Reshaping a minibinder for a LytTR-type domain

The target is an HTH LytTR-type domain-containing protein from Bacteroidota, possibly just one domain of it, and the binder is an 85-residue miniprotein. No experiments stand behind the structures or binding outcomes here; all are predictions.

Target sequence: MRTHTNQMPNASKIAYPYLFEKCPPELADKPKYNVTIPTGDILFIEAQVNYSVIYQHHKPAKVFSITIKNLLPRLEAKANHFIRVHKAYIINIHYVAEYTNKFIILKSGKSIPISKRRWKEVNNALSTFGFYVKAA

Starting binder: MEELIERLVRRYLAYLRLARGIRDPAELARVLASMREVMLEVIAQNPSSAEDILENHAHVADNVLDDYRRRMAGGEDEEEDEDEE

Predicted starting complex, target first:
Amino acid sequence: MRTHTNQMPNASKIAYPYLFEKCPPELADKPKYNVTIPTGDILFIEAQVNYSVIYQHHKPAKVFSITIKNLLPRLEAKANHFIRVHKAYIINIHYVAEYTNKFIILKSGKSIPISKRRWKEVNNALSTFGFYVKAA
Amino acid sequence: MEELIERLVRRYLAYLRLARGIRDPAELARVLASMREVMLEVIAQNPSSAEDILENHAHVADNVLDDYRRRMAGGEDEEEDEDEE
């Protein structure tokens, strides 16, 4: 019965928590943390001091000892639908329902603030994904 | 999103914030125990995630202990109280 897809070939799920994938080779002797989380499961990420809280679809949130500033490049290396909208938030654009000049409204109904200084970048990114800013 | 789970995560994060200022090792042990108990409640609501949840808590707990050891070894002299820098 053993299927190769159910048991990752190289002792896969075991040795170290990795965010998204294994540490790049040039950093292999200095990995702080890499945690495997499928990007499709990520709804949004919230900063809590020096920790990041990754909220997931149908799974409990995970807490990692990495700032969202340092997490963002790792996430961007894997996917183009994440954007930092606020000093405390990264969102998954695929989970956006609508937005205004001040807030992202997620499909769950959660409201996430947009930093004023990030507005231009956020508006451009959401427009590229086919959203239009909702007028007040 | 599951409101009970979200409340439990918020409680966990509140303990995590408290732990950053603790100097008494007995108090730290109690906070870590409380954090673990919160995650056991999350597991009760989501049993299929138990291994992931326990593994994630172990990561957080290790970081809390590493930070504590650095603070007690004198690496941080708490200038935040004195200088407010």

The starting design lays its first and third helices against the target's strands. From the first helix, Arg10 forms a salt bridge with target Glu46 and a hydrogen bond to target Tyr55, while Arg17 hydrogen-bonds to target Gln48. Leu13, Leu16 and Arg20 cover the target's Gln48, Val49, Tyr51 and Val53.

On the third helix, Asn56 and His59 hydrogen-bond to the target backbone at Val63 and Ser65, respectively. The binder's Val42, Asn46, Ser49 and Ile53 gather around target Pro60. Each mutant below is compared with the parent, meaning the best design so far.

Problem: Would M1Y/R20T disrupt binding to the target?

Solution: Yes, predicted binding is badly disrupted. In the parent, Arg20 rests against target Val49 and Met1 has no lasting contact. The mutant cannot be placed reliably on the target. Threonine may be too short to stand in for arginine, but either replacement could be responsible.

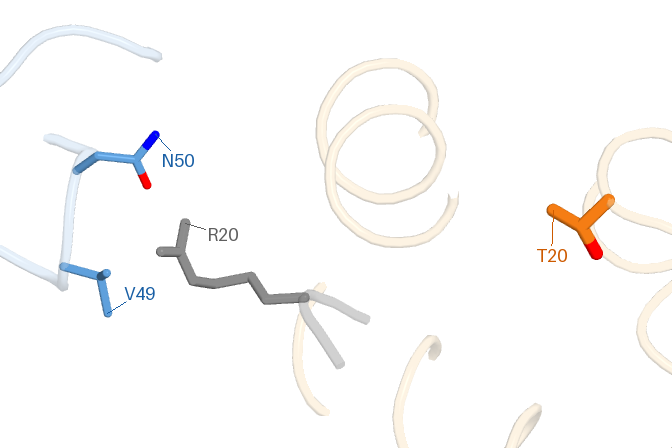
R20T overlaid on the parent's pose near target Val49 and Asn50, with the old side chain gray, the new one orange and target residues blue. Each close-up shows one of several predicted models, with close polar atoms joined by dashes; the discussion ignores those that don't recur across predictions.

Problem: If the binder carried S49Y/H59Q, would its binding get stronger?

Solution: Yes, it is predicted to strengthen, and this becomes the parent. Loop residue Ser49 touches target Pro60, whereas the larger tyrosine also lies against target Lys59 and hydrogen-bonds to the backbone of target His58. Gln59 gives up histidine's contacts with target Tyr33 and Ser65, and the binder shifts. The ring's extra packing plausibly helps, though the replacements are not tested separately.

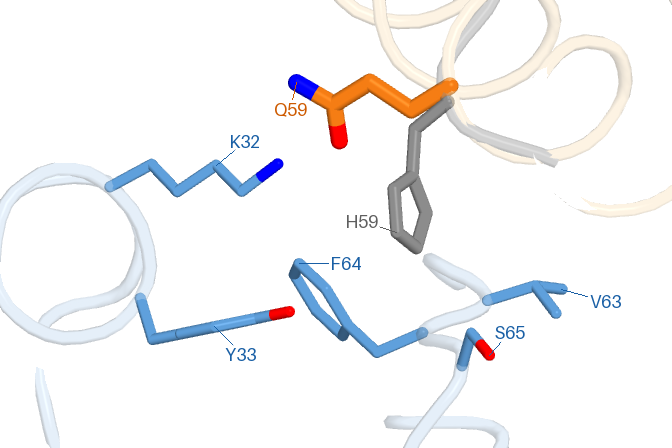
H59Q among target Lys32, Tyr33, Phe64 and Ser65.

Problem: Where does R17A stand relative to the parent?

Solution: Far behind in predicted binding. Alanine loses the first helix's hydrogen bond to target Gln48 and arginine's packing against target Val49. The binder moves, and the hydrogen bonds from Arg10 to target Tyr55 and from Tyr49 to target His58 go too. A long side chain here may help seat the whole helix.

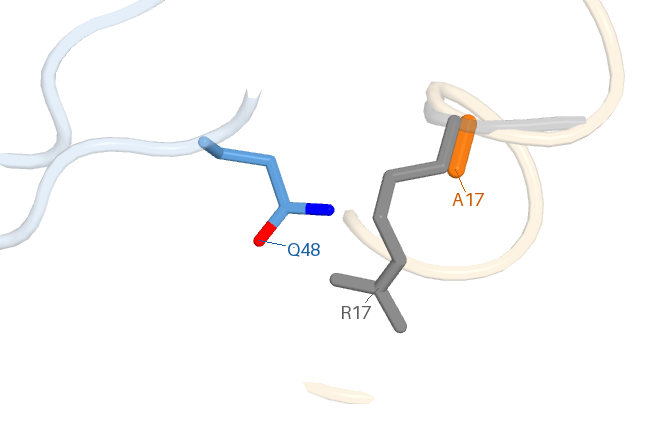
R17A beside target Gln48, with the parent overlaid on the new pose.

Problem: Is R17K harmful or helpful?

Solution: Neither, according to the prediction, so Arg17 stays. Lysine holds no steady contact, which makes the hydrogen bond to target Gln48 look dispensable. Length or positive charge, both of which alanine lacks, may matter more.

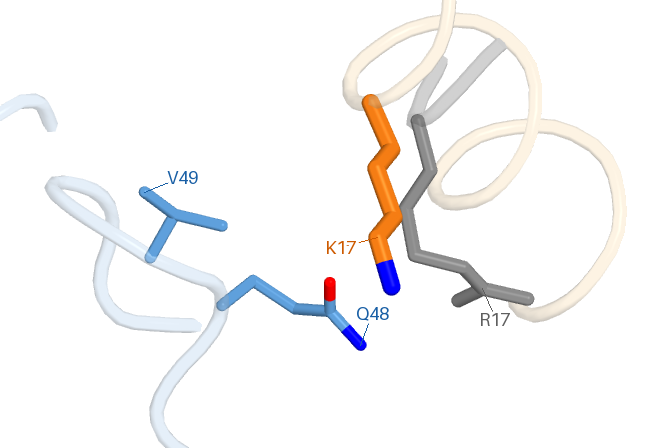
R17K beside target Gln48 and Val49.

Problem: What happens to binding when the binder carries I43A?

Solution: Predicted binding improves, and Ala43 is carried forward. Neither side chain at this second-helix position engages the target, and Tyr49 loses its hydrogen bond to target His58. The contacts do not explain the gain.

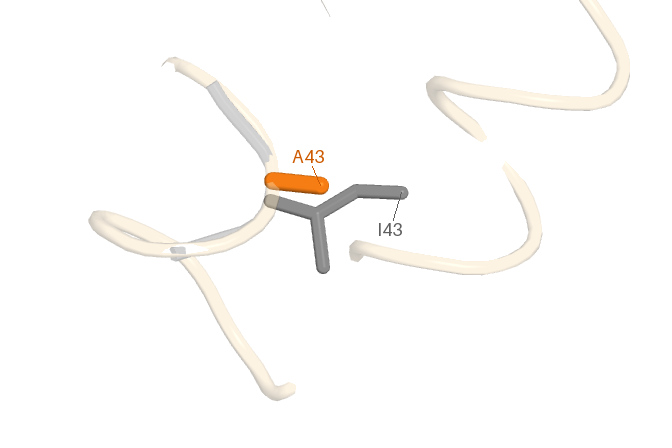
I43A, with no target residue close enough to draw.

Problem: Is E84H better, worse or the same as the parent?

Solution: About the same in the model, and it is not kept. Glu84, in the binder's acidic tail, forms a salt bridge with target Arg118 and hydrogen bonds to target Ser115 and the backbone of target Lys87. Histidine loses them all, suggesting that these tail contacts contribute little.

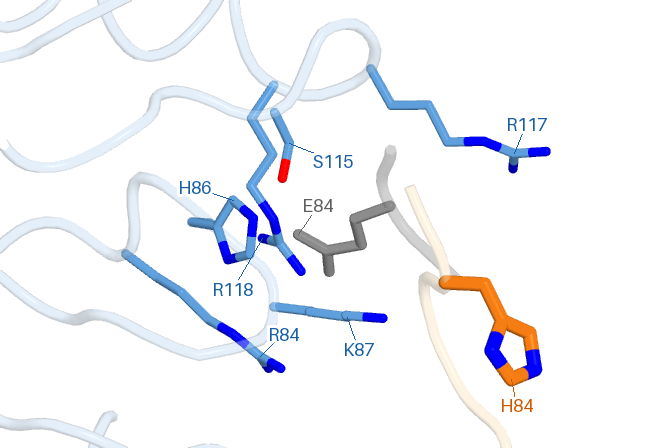
E84H near target Lys87, Ser115 and Arg118.

Problem: Would N63D/E84D disrupt binding?

Solution: No, it enhances predicted binding, and both replacements join the parent. On the third helix, Asp63 stays against target Ser65 but drops asparagine's contacts with target Tyr51. Asp84 lets go of the glutamate's partners in the target loops. A negative charge near target Lys32 might help at binder position 63, but the credit cannot be assigned from this pair.

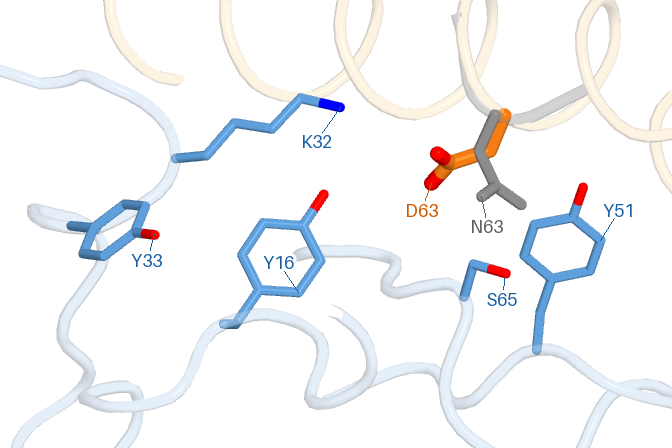
N63D among target Tyr16, Lys32, Tyr51 and Ser65.

Problem: If the binder carried M1S/D52E, would it bind more strongly?

Solution: Yes, modelled binding gets stronger, and both are kept. Position 1 remains free of lasting contacts. On the third helix, Glu52 preserves aspartate's salt bridge with target Lys62 and also packs against that lysine. Its extra methylene is a plausible source of the gain, although Ser1 may contribute.

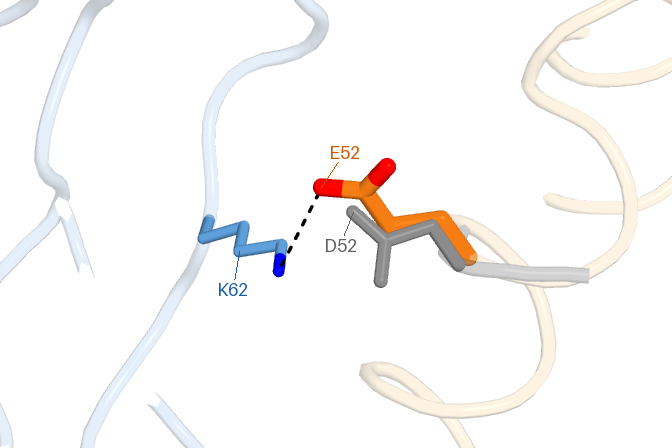
D52E beside target Lys62.

Problem: Where does N46R stand against the parent?

Solution: Level in predicted binding, so the parent stays. Loop residue Asn46 only grazes target Pro60, and arginine finds no stable partner. Elsewhere, the tail's Glu80 settles against target Val49 with no evident benefit.

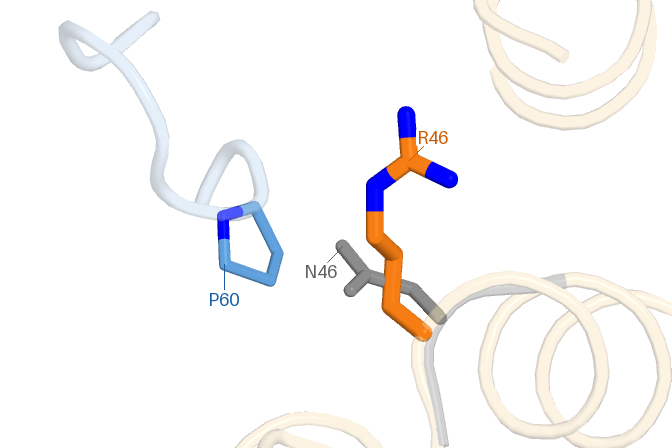
N46R near target Pro60.

Problem: Is Y49F/D83E harmful or helpful?

Solution: Very harmful, by prediction. Phe49 still lies against target Lys59 and Pro60, and tail residue 83 merely brushes target Arg117 in either form. Asp63 loses a hydrogen bond that it makes to target Tyr16 in the current parent. The tyrosine hydroxyl may matter, but these modest changes neither explain so large a drop nor single out one replacement.

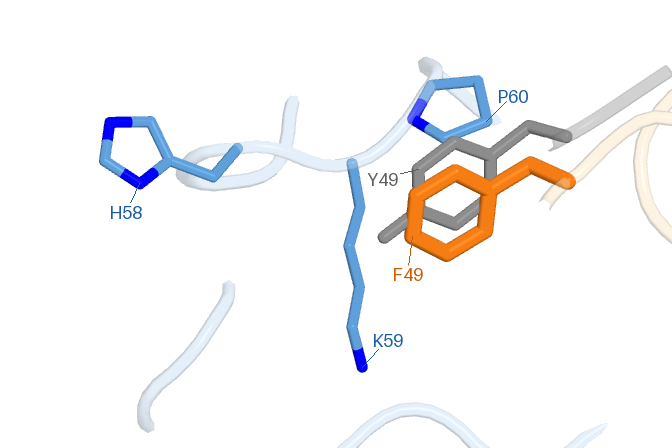
Y49F beside target His58, Lys59 and Pro60.

Problem: What happens to binding with D67R/E85D?

Solution: It is expected to stay level, and neither replacement is kept. Arg67 reaches from the third helix to target Asn50 and Ser65, where aspartate has no contact. Asp85 trades a salt bridge with target Arg118 for a hydrogen bond to target Ser115, while Asp63 switches its hydrogen bonding from target Tyr16 to target Tyr51 and Ser65. Gains and losses may cancel.

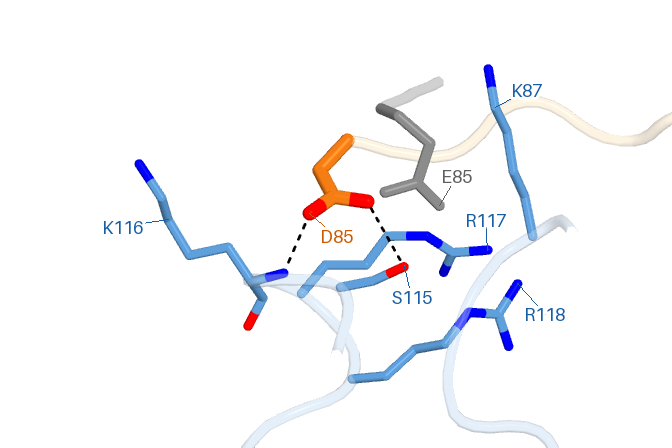
E85D near target Lys87, Ser115 and Arg118.

Problem: Is L13F/D84E better, worse or the same?

Solution: Far worse, as modelled. Leu13 sits on target Gln48 and Val53, and phenylalanine additionally reaches target Tyr51 and Val63. However, the binder shifts and Asp63 parts from target Tyr16 and Ser65. Residue 84 has no firm contact either way. The ring may be too bulky, though the tail replacement could share the blame.

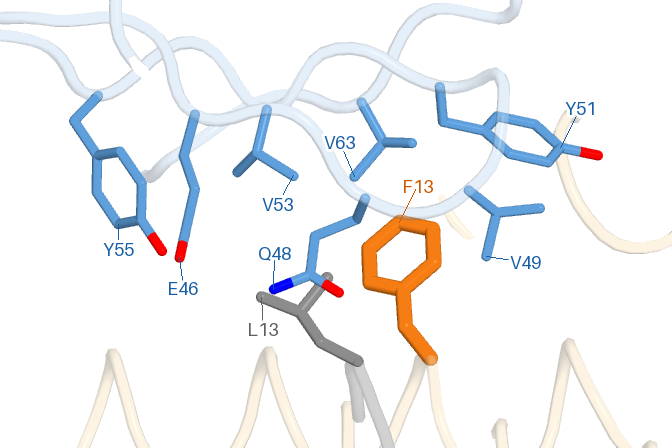
L13F among target Gln48, Tyr51, Val53 and Val63.

Problem: Would D83N disrupt binding?

Solution: No, predicted binding looks undisturbed, and the parent stays. Asp83 skims target Arg84 and Arg117, while neutral asparagine lies against target Ala47 and Thr67 and hydrogen-bonds to the target backbone at Val49, Tyr51 and Ile68. The tail seems able to find new resting places without improving the complex.

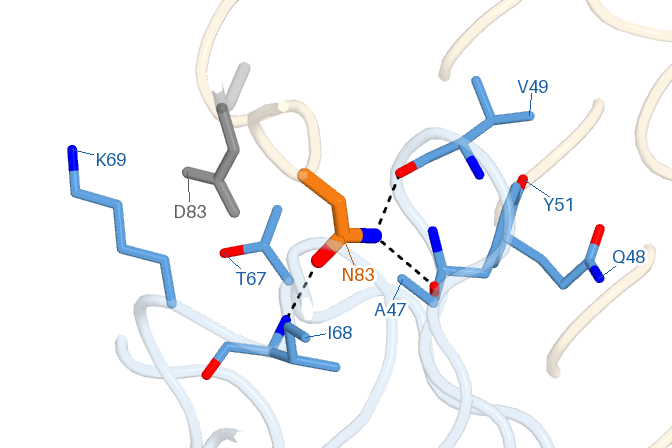
D83N near target Ala47, Val49, Tyr51, Thr67 and Ile68, with the parent overlaid on the new pose.

Problem: If the binder carried D84E alone, would binding get stronger?

Solution: No, it is predicted to weaken instead. The longer glutamate makes only glancing contact with target Lys87 and Arg117. Asp63 loses its bond to target Tyr16, but that also happens in mutants that stay level. Aspartate is thus favored over glutamate at this tail position, for reasons the contacts leave unclear.

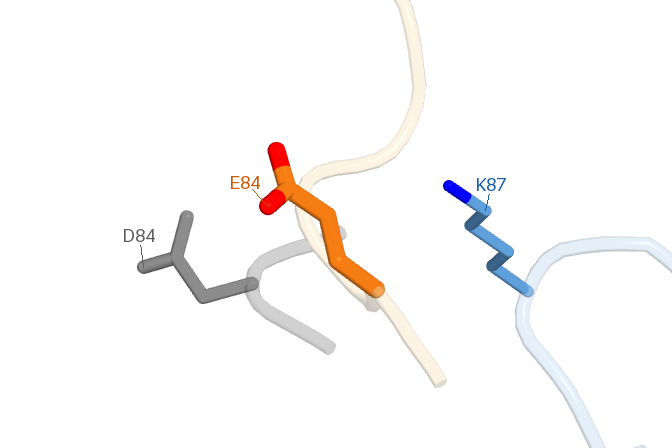
D84E near target Lys87, with the parent overlaid on the new pose.

Problem: Where does R17S stand relative to the parent?

Solution: Behind it in computed binding. Serine scarcely reaches target Gln48, and a new hydrogen bond to that residue from the backbone of Leu13 does not make up the difference. With alanine also unfavorable and lysine tolerated, the position appears to want a long, positive side chain.

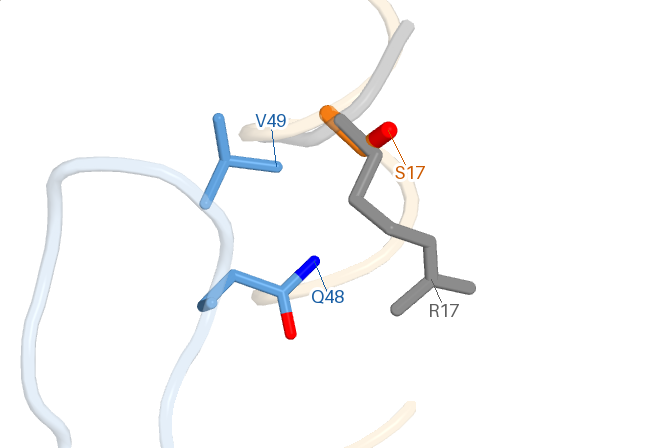
R17S beside target Gln48 and Val49.

Problem: Is L13F/E79D harmful or helpful?

Solution: Harmful, the prediction says. Phe13 again spreads onto target Tyr51 and Val63, the binder shifts, and Asp63 leaves target Tyr16 and Ser65. In the tail, the shorter Asp79 loses glutamate's packing against target Lys69. The repeated shift points toward crowding by the ring, although L13F is never tested alone.

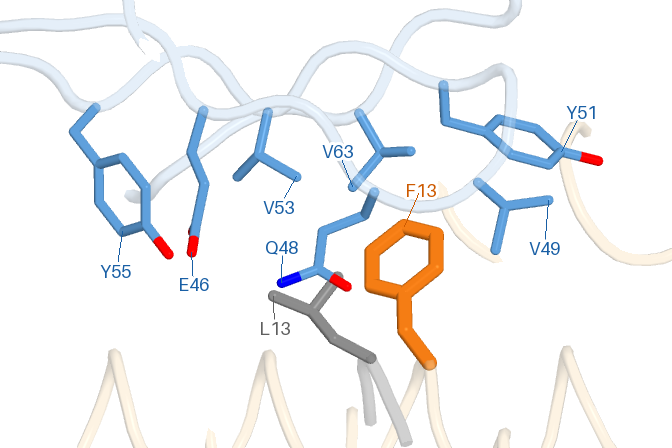
L13F with target Gln48, Tyr51, Val53 and Val63 around it.

Problem: What happens to binding when the binder carries N56L?

Solution: Predicted binding deteriorates sharply. Asn56, on the third helix, lies against target Lys62 and hydrogen-bonds to the backbone of target Val63. With leucine, no dependable bound arrangement emerges. Leucine is similar in size but its side chain cannot hydrogen-bond, so the amide probably anchors the helix to this strand.

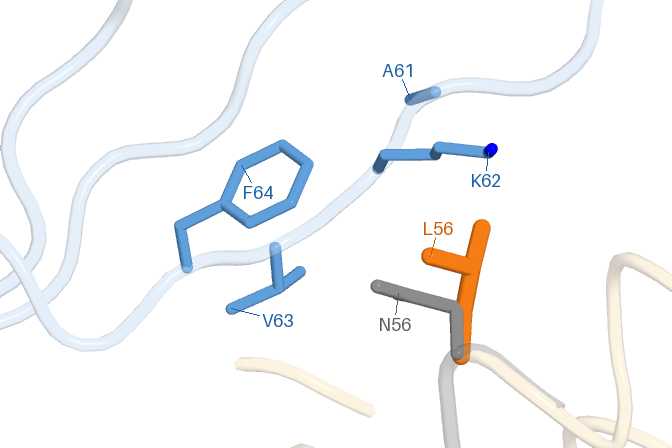
N56L overlaid on the parent's pose beside target Lys62 and Val63.

Problem: Is R10Y/E78Y better, worse or the same as the parent?

Solution: Worse, by prediction. Tyr10 loses arginine's salt bridge with target Glu46 and its hydrogen bond to target Tyr55. Tyr78 brings a previously unengaged tail position onto target Val49, Asn50 and Thr67. The lost charge pair may outweigh that new packing, though the two effects are not separated.

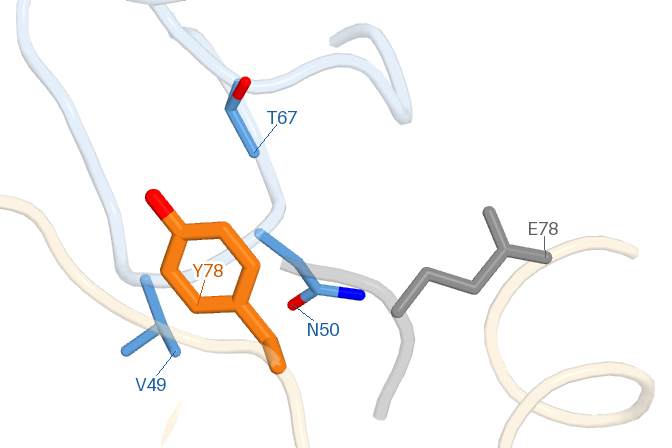
E78Y near target Val49, Asn50 and Thr67, with the parent overlaid on the new pose.

Problem: Would R20E/E85Q disrupt binding?

Solution: No, modelled binding is about unchanged, and the parent stays. Glu20 loses arginine's hydrogen bond to target Asn50 but still rests on target Val49 and adds target Tyr51. Gln85 gives up the salt bridge with target Arg118. Neither original charge seems essential, at least in this pairing.

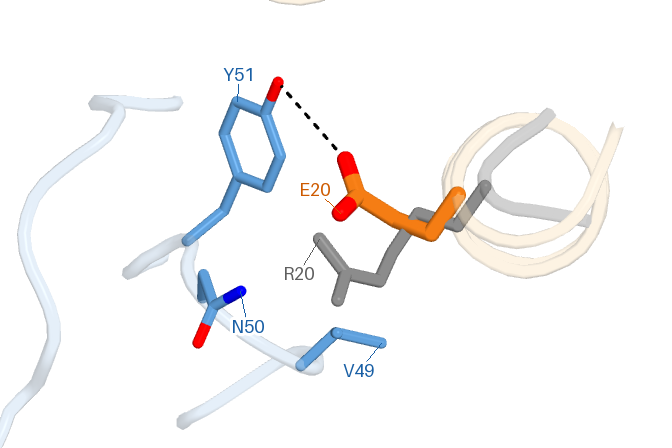
R20E beside target Val49, Asn50 and Tyr51.

The best design overall carries M1S/I43A/S49Y/D52E/H59Q/N63D/E84D. It is predicted to bind far better than the start, with a confidently modelled interface in which Asp63 hydrogen-bonds to target Tyr16 and forms a salt bridge with target Lys32.

Final binder: SEELIERLVRRYLAYLRLARGIRDPAELARVLASMREVMLEVAAQNPSYAEEILENHAQVADDVLDDYRRRMAGGEDEEEDEDDE

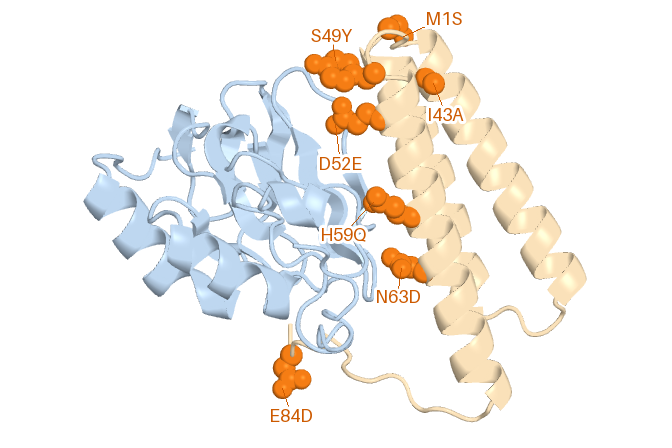
The final complex, with the target pale blue, the binder pale orange and side chains that differ from the start as orange spheres.

The predictions favor a binder that holds two helices against this target's strands. On the first helix, that means arginine at position 10 facing target Glu46, leucines at 13 and 16 for packing, and a long, positive side chain at 17. Position 20 can cover target Val49 with either arginine or glutamate. On the third helix, they favor Asn56 for bonding to the target backbone, with Ile53 and Val60 providing nonpolar contact.

The favored design also has tyrosine at 49 against target Lys59 and Pro60, glutamate at 52 by target Lys62, and aspartate at 63 by target Lys32, though each arrives with a second replacement. Alanine at 43 and aspartate at 84 are preferred without any lasting contact to explain why.

The predictions argue against a small residue at 17 or leucine at 56 and, less certainly, against phenylalanine at 13 or 49, threonine at 20 and tyrosine at 10. Extra contacts from the acidic tail are a poor guide to predicted binding, so they are not worth the loss of a helix's hold on the target.